The target was Thiamine-binding protein domain-containing protein.

Target sequence: MINASVAIQVLPSVEGKDVIRVVDKVIQYLKSSGLNVYVGPFETTIEGEYDQLMEMVKRCQLICIEEGAPSVMSYVKISYRPEGGILTIDEKVTKHHQ

Starting nanobody (VHH), numbered sequentially along the chain: ELQLVESGGGLVQAGGSLTVSCAASGGIFEIYNMGWSRQAPGKERELVAAITSFGKTNYADTVKGRFTISRDNAKNTLYLQMNSLKPEDTAMYYCAKLDKGNTLEPAYWGQGTQVTVSG

Co-folded model of the target and the binder:
């Protein structure tokens, strides 16, 4: 059930181009979920069930640490509507990007 | 630093059931894709079951319908429930961390636990 949407940007404290490698690992993780994922220039948006998305937010940060970042900062936007659901990514953006 | 310790192997009769377990430490278990492999004497190691960090499972055709892989991220533990065991399932069973499309990475497995199916 799609009752939540999350946009996340991880900012791992790593040098230079290593940030690209670490962020790509996070994006690969999010895509592997099978959920609807939209990769933007600043952040990645995911939609799904609230509890699963919150767990994924935690894991995005853990991935950065596993990849060698001594710390990570994250910007997170959350939309949550337990009854009736939320607007999907397609409903919000598709007509603006085709 | 990741350490994997298998347990729960033993001797069972054909048609019987057995659960093997894998305790993980020294890593961040919940973000790993994990799997079970087995190796019988004189044979190559075979991946029999895999589970992603999201709980998606895959099985070798030889065990599909009989084996169930599961994980408990709170306990850092991986399980393999083996039902309807056959003599052909006799092998050393290894827990493994998987990285590339469920491909075993040799540096991330334990000593194994022996499963022997008689009859």

Every structure and every effect on binding described here came from computation, and none was measured in an experiment.

Round 1 made the substitution Y32R in the binder's CDR1, where the tyrosine had rested against target E66 and formed a hydrogen bond with it. Predicted affinity fell, and the starting sequence remained the working design. The variant could not be placed reliably on the target. Although arginine complements the charge of a glutamate, that apparently did not make up for losing the aromatic ring.

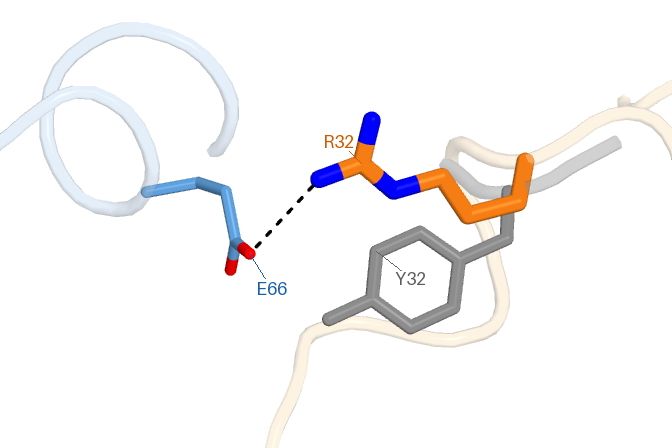
Binder Y32R beside target E66, with the old side chain in gray, the new one in orange and the target in blue. Here and below, any dashes link polar atoms that lie close in one sampled model; the description keeps to bonds found in a majority of the models.

Round 2 combined E30D in CDR1 with S53G in CDR2. Binder E30 had formed salt bridges with target K58 and R59 and lain against R59 and L62, close to the like charge of E55, while binder S53 had a backbone hydrogen bond to target R59. The pair was expected to reduce affinity. No dependable model of the complex emerged, and either the shorter acid or a more flexible CDR2 could have been responsible.

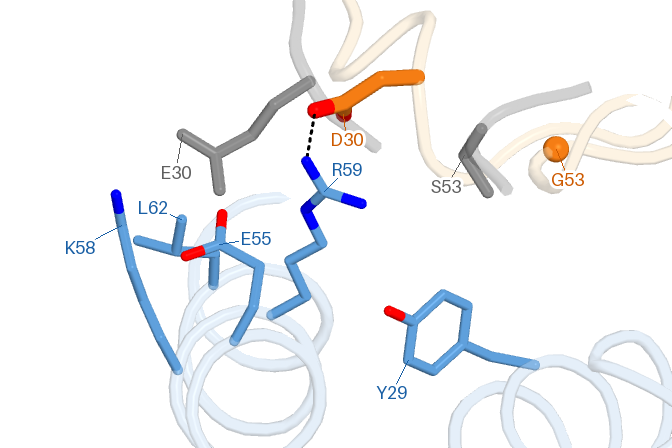
Binder E30D and S53G with target Y29, E55, K58, R59 and L62.

Round 3 tested S53W alone, replacing the small binder residue that shared a backbone hydrogen bond with target R59. Predicted affinity dropped. The binding orientation became uncertain, perhaps because a large, rigid indole was hard to accommodate so near the target helix.

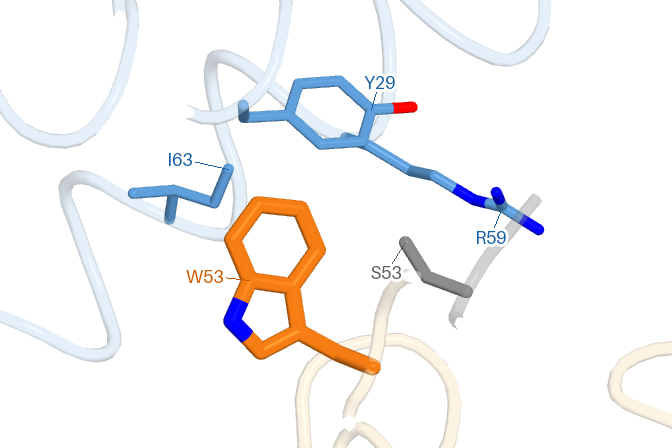
Binder S53W with target Y29, R59 and I63.

In round 4, I31F changed a CDR1 residue that had nestled among target R59, L62, I63 and E66. The substitution was expected to reduce affinity, and it left no trustworthy set of contacts. Those target residues lie along one face of a helix, and the surface between them probably suited a compact, branched side chain better than a broad ring.

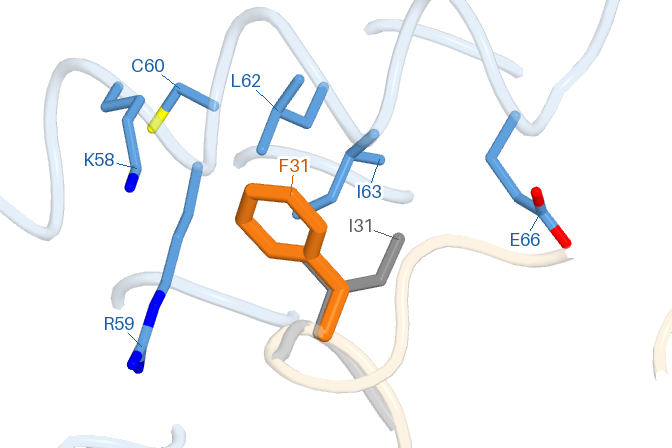
Binder I31F, overlaid on the working design's pose, with target R59, L62, I63 and E66.

Round 5 paired E30D with D99L in CDR3. Binder E30 had bridged to target K58 and R59, whereas binder D99 had made no consistent contact. Predicted affinity declined, and the variant's position on the target was unresolved. Shortening the glutamate may have strained its salt bridges, but the loss of a negative charge from CDR3 could also have mattered.

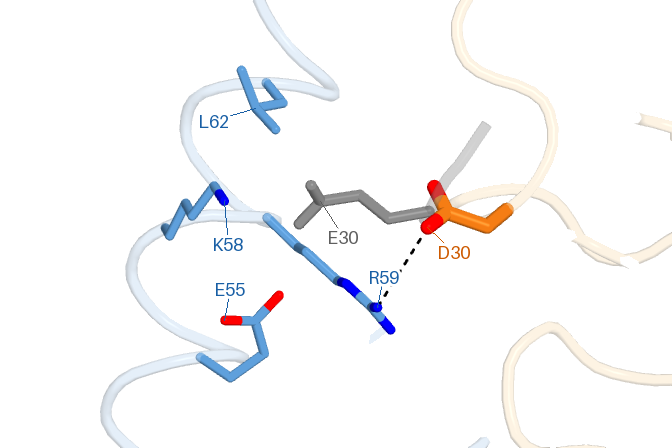
Binder E30D with target E55, K58, R59 and L62.

Round 6 introduced E30S by itself, exchanging the binder's partner for target K58 and R59 for a small, neutral side chain. Affinity was predicted to fall. The new contacts could not be established, but serine has neither the charge nor the reach of glutamate, so the loss of the salt bridges was a likely cause.

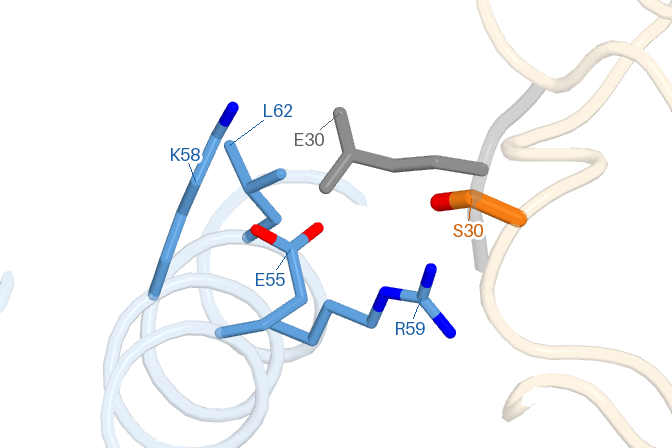
Binder E30S near target E55, K58, R59 and L62.

Round 7 made two CDR1 substitutions, E30L and Y32K. The glutamate had engaged target K58, R59 and L62, and the tyrosine had engaged target E66. Together they were expected to reduce affinity. No well-defined complex was obtained. Leucine cannot form salt bridges and lysine offers no flat ring for packing, so either change could have contributed.

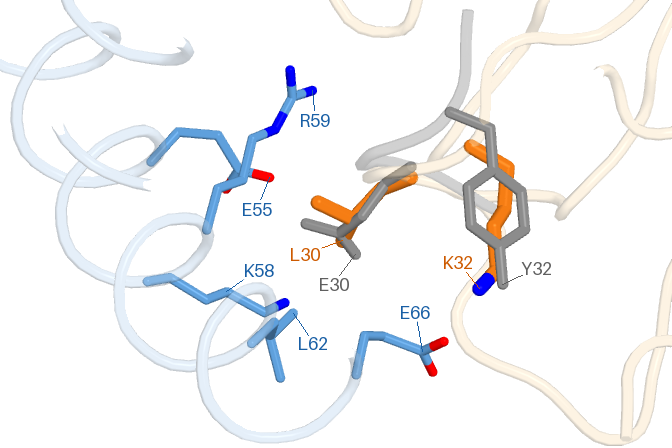
Binder E30L and Y32K with target K58, R59, L62 and E66.

Round 8 reversed a charge with E30R. The binder's glutamate had sat near acidic target E55 as well as basic K58 and R59. Predicted affinity went down, with no reliable placement of the nanobody. Any attraction between the arginine and target E55 was probably outweighed by repulsion from the basic pair.

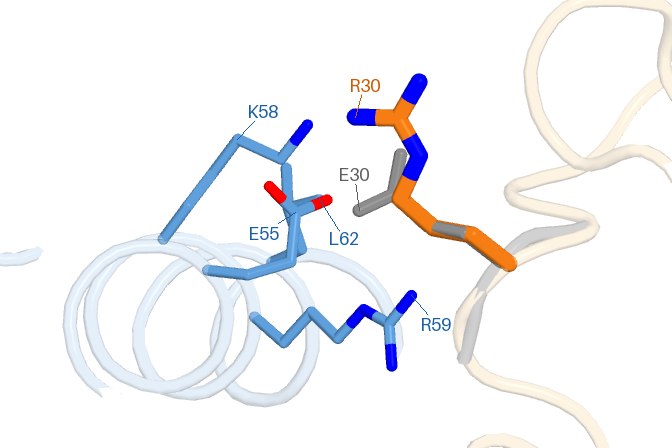
Binder E30R, overlaid on the working design's pose, with target E55, K58, R59 and L62.

Round 9 brought S53P into CDR2, where the serine's contact had been its backbone hydrogen bond to target R59. Predicted affinity rose, and this variant became the working design. The proline kept that bond and also settled against target Y29. Its compact ring likely supplied useful nonpolar contact, and its restricted backbone may have helped hold the loop in a binding shape.

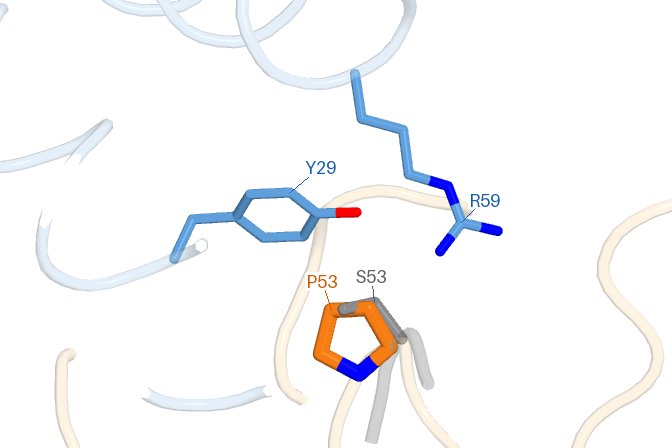
Binder S53P with target Y29 and R59.

Round 10 joined E30G to G101L in CDR3. In the working design, binder E30 formed salt bridges with target K58 and R59 and leaned on R59, while binder G101 had no regular partner. Predicted affinity fell sharply, and the binding geometry was too uncertain to interpret. Removing the acidic side chain was a plausible cause, although a leucine in place of glycine might also have distorted CDR3.

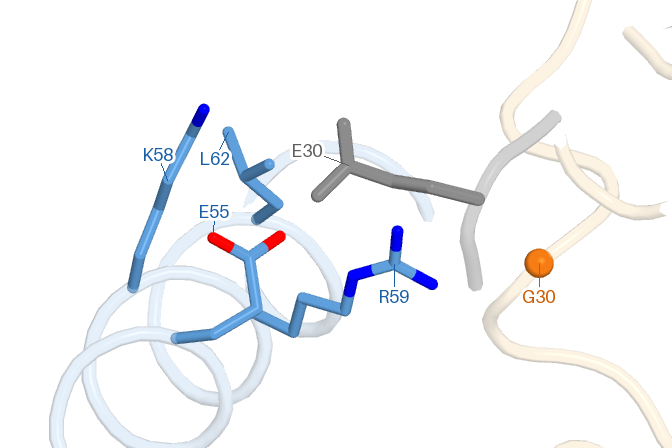
Binder E30G with target E55, K58, R59 and L62.

Round 11 combined Y32W with P106G in CDR3. Binder Y32 had packed against and hydrogen-bonded to target E66, and binder P106 had no lasting contact with the target. The pair was expected to enhance affinity, and both substitutions joined S53P in the working design. The tryptophan preserved both interactions with target E66, while G106 still had no steady partner. Elsewhere, target E66 gained a backbone hydrogen bond with binder I28 and lost its salt bridge with binder K97. The larger ring may have seated CDR1 better, or the glycine may have let CDR3 relax, and this round could not separate the two.

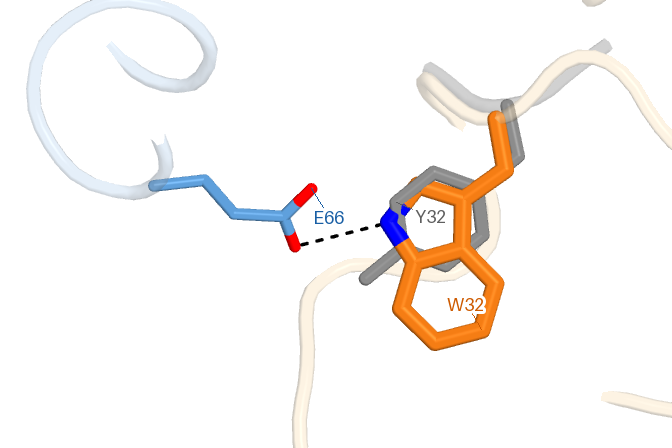
Binder Y32W beside target E66.

In round 12, W32H replaced the binder's indole, which had lain against target E66 and hydrogen-bonded to it. Predicted affinity decreased. The histidine only grazed the glutamate, suggesting that its smaller ring could not provide the same surface or bring a hydrogen-bond donor into position.

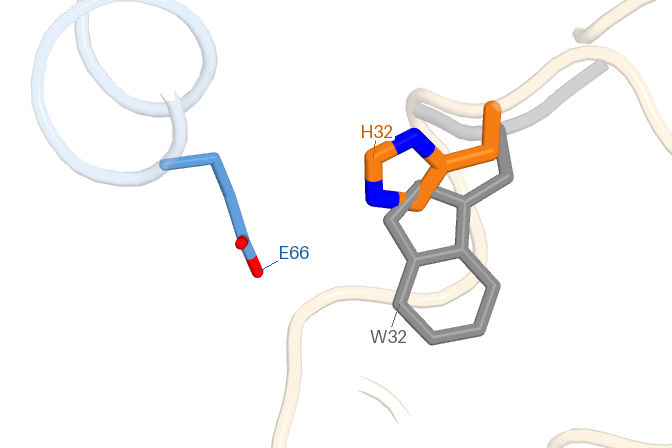
Binder W32H beside target E66.

Round 13 tested G27Q in CDR1, at a glycine that had only brushed target E66. The substitution was expected to reduce affinity greatly. The glutamine found no stable contact, and the backbone hydrogen bonds from binder I28 to target E66 and from binder P53 to target R59 disappeared. Binder E30 regained packing against target R59 and binder K97 regained its salt bridge with target E66, evidently without compensating. Glycine probably allowed a loop conformation that glutamine could not easily adopt, with consequences across the interface.

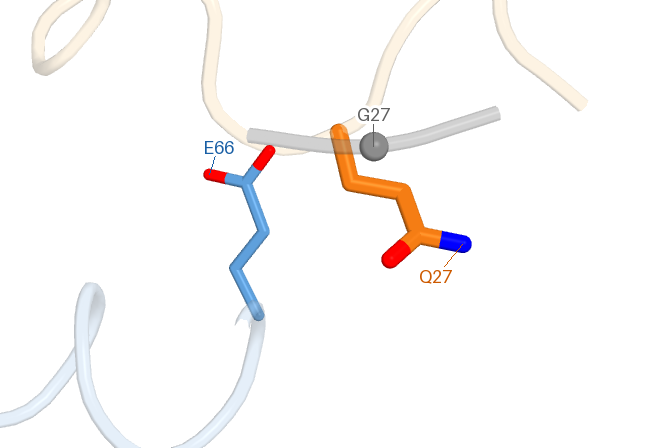
Binder G27Q near target E66.

Round 14 examined E30D on its own, shortening the binder side chain that bridged to target K58 and R59. Predicted affinity fell. The aspartate packed against R59 and kept that salt bridge but no longer reached K58. Binder I31 also lost contact with target L62, and binder P53 lost its backbone hydrogen bond to target R59. Length therefore appeared to matter along with charge, as the shorter acid may have drawn its neighbors out of position.

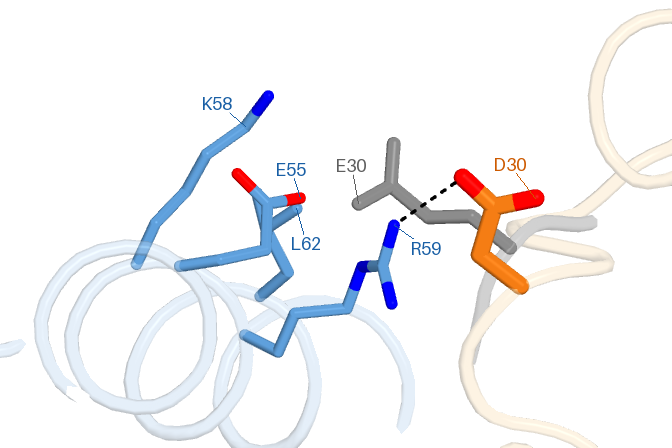
Binder E30D beside target E55, K58, R59 and L62.

Round 15 made the substitution P53R, where the binder's proline had touched target Y29 and held a backbone hydrogen bond to target R59. The change was expected to reduce affinity. Arginine retained both interactions, so the contacts did not explain the result. A less rigid loop, or a positive charge placed near target R59, may have been the cost.

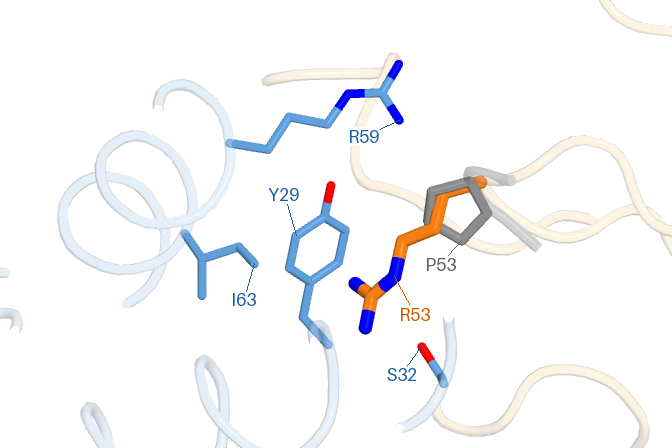
Binder P53R with target Y29, S32, R59 and I63.

Round 16 introduced W32R at the binder position that supplied both ring packing and a hydrogen bond to target E66. Predicted affinity dropped. The arginine formed a salt bridge with the glutamate but did not reproduce the packing. As in round 1, aromatic surface seemed to be worth more here than an opposite charge, possibly because exposed ion pairs compete with water.

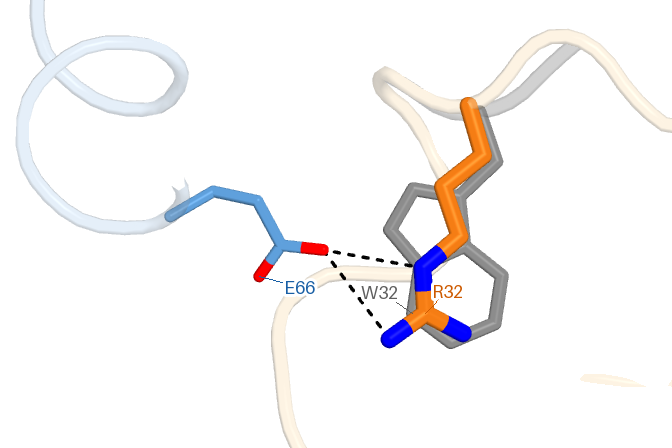
Binder W32R beside target E66.

Round 17 tested F54L in CDR2. The phenylalanine had sat against a patch formed by target Y29, S32, S33 and M56. Predicted affinity fell steeply, and the nanobody could no longer be positioned with confidence. Leucine is also hydrophobic, so the patch probably depended on the size and flat shape of the ring, which suit tyrosine and methionine neighbors.

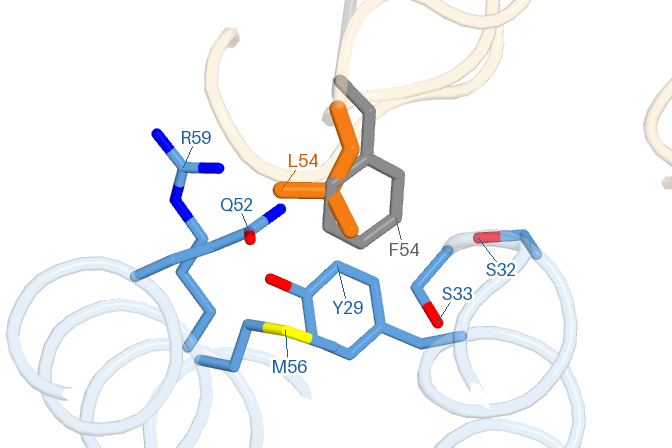
Binder F54L with target Y29, S32, S33 and M56.

Round 18 coupled W32F with K97Y in CDR3. Binder W32 had packed against and hydrogen-bonded to target E66, which binder K97 only skimmed. The combination was expected to reduce affinity. Phenylalanine kept the packing without the hydrogen bond, and the new tyrosine made glancing contact with target K25. The missing donor was a reasonable explanation, though removing a positive charge near target E66 could have contributed.

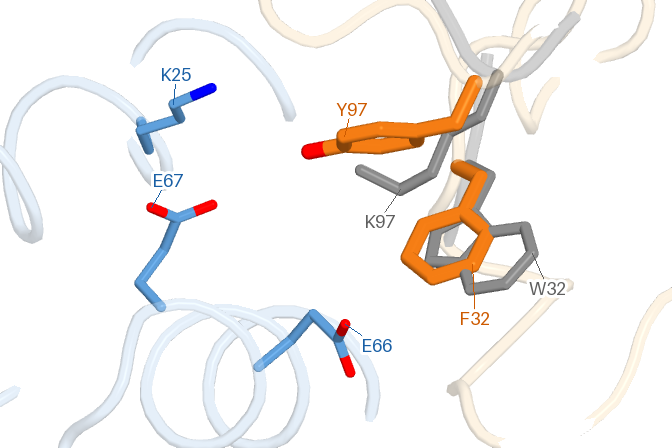
Binder W32F and K97Y with target K25, E66 and E67.

Round 19 made the substitution T52N in CDR2, at a threonine with no consistent target contact. Predicted affinity rose markedly, and the substitution was carried into the working design. The asparagine formed a hydrogen bond to the backbone of target S32. Its amide extends farther than threonine's hydroxyl, which likely let it add a polar anchor at the edge of the patch occupied by binder F54.

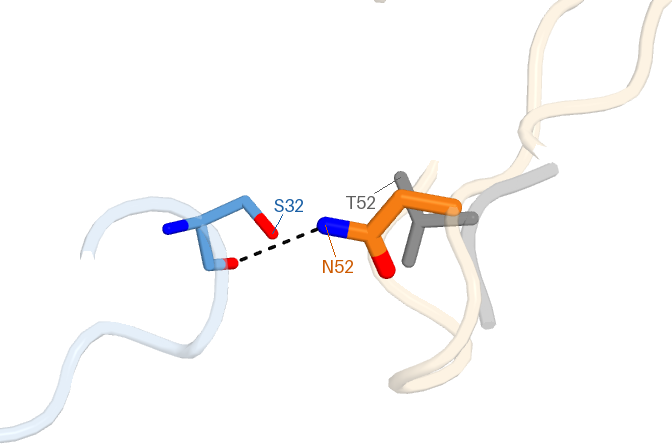
Binder T52N beside target S32.

The best design overall carried Y32W, T52N, S53P and P106G. Its predicted affinity was far higher than that of the start, and its interface was modelled with confidence.

Final sequence: ELQLVESGGGLVQAGGSLTVSCAASGGIFEIWNMGWSRQAPGKERELVAAINPFGKTNYADTVKGRFTISRDNAKNTLYLQMNSLKPEDTAMYYCAKLDKGNTLEGAYWGQGTQVTVSG

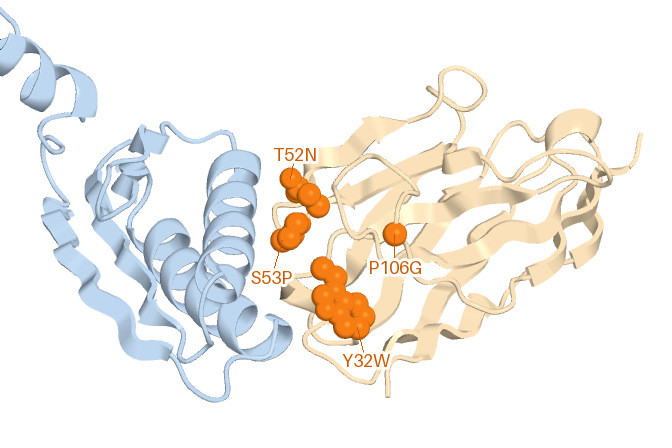
The whole final complex, with the target in pale blue, the binder in pale orange and the side chains that differ from the start as orange spheres.

Taken together, the predictions favored a binder that gripped the target's helices mainly through CDR1 and CDR2. In CDR1, they favored a glutamate at position 30 long enough to reach target K58 and R59, and an isoleucine at 31 fitted among target R59, L62, I63 and E66. Position 32 did best with a large aromatic side chain able to donate a hydrogen bond to target E66, although tryptophan's advantage over tyrosine was seen only alongside P106G. In CDR2, the preferred residues were asparagine at 52 for the backbone of target S32, proline at 53 for target Y29 and R59, and phenylalanine at 54 for the patch around target Y29 and M56. The final model also placed binder I28 against target L62 and E66 and showed a salt bridge from binder D99 to target K25, though neither binder position was varied alone.

The predictions disfavored shortening, neutralizing or reversing the acid at binder position 30, enlarging 31 to phenylalanine, and putting histidine or a basic residue at 32. Tryptophan and arginine at 53 were likewise choices to avoid. The largest predicted losses from single substitutions came from giving up the glycine at 27 or the aromatic ring at 54, which argued for preserving loop shape as carefully as direct packing.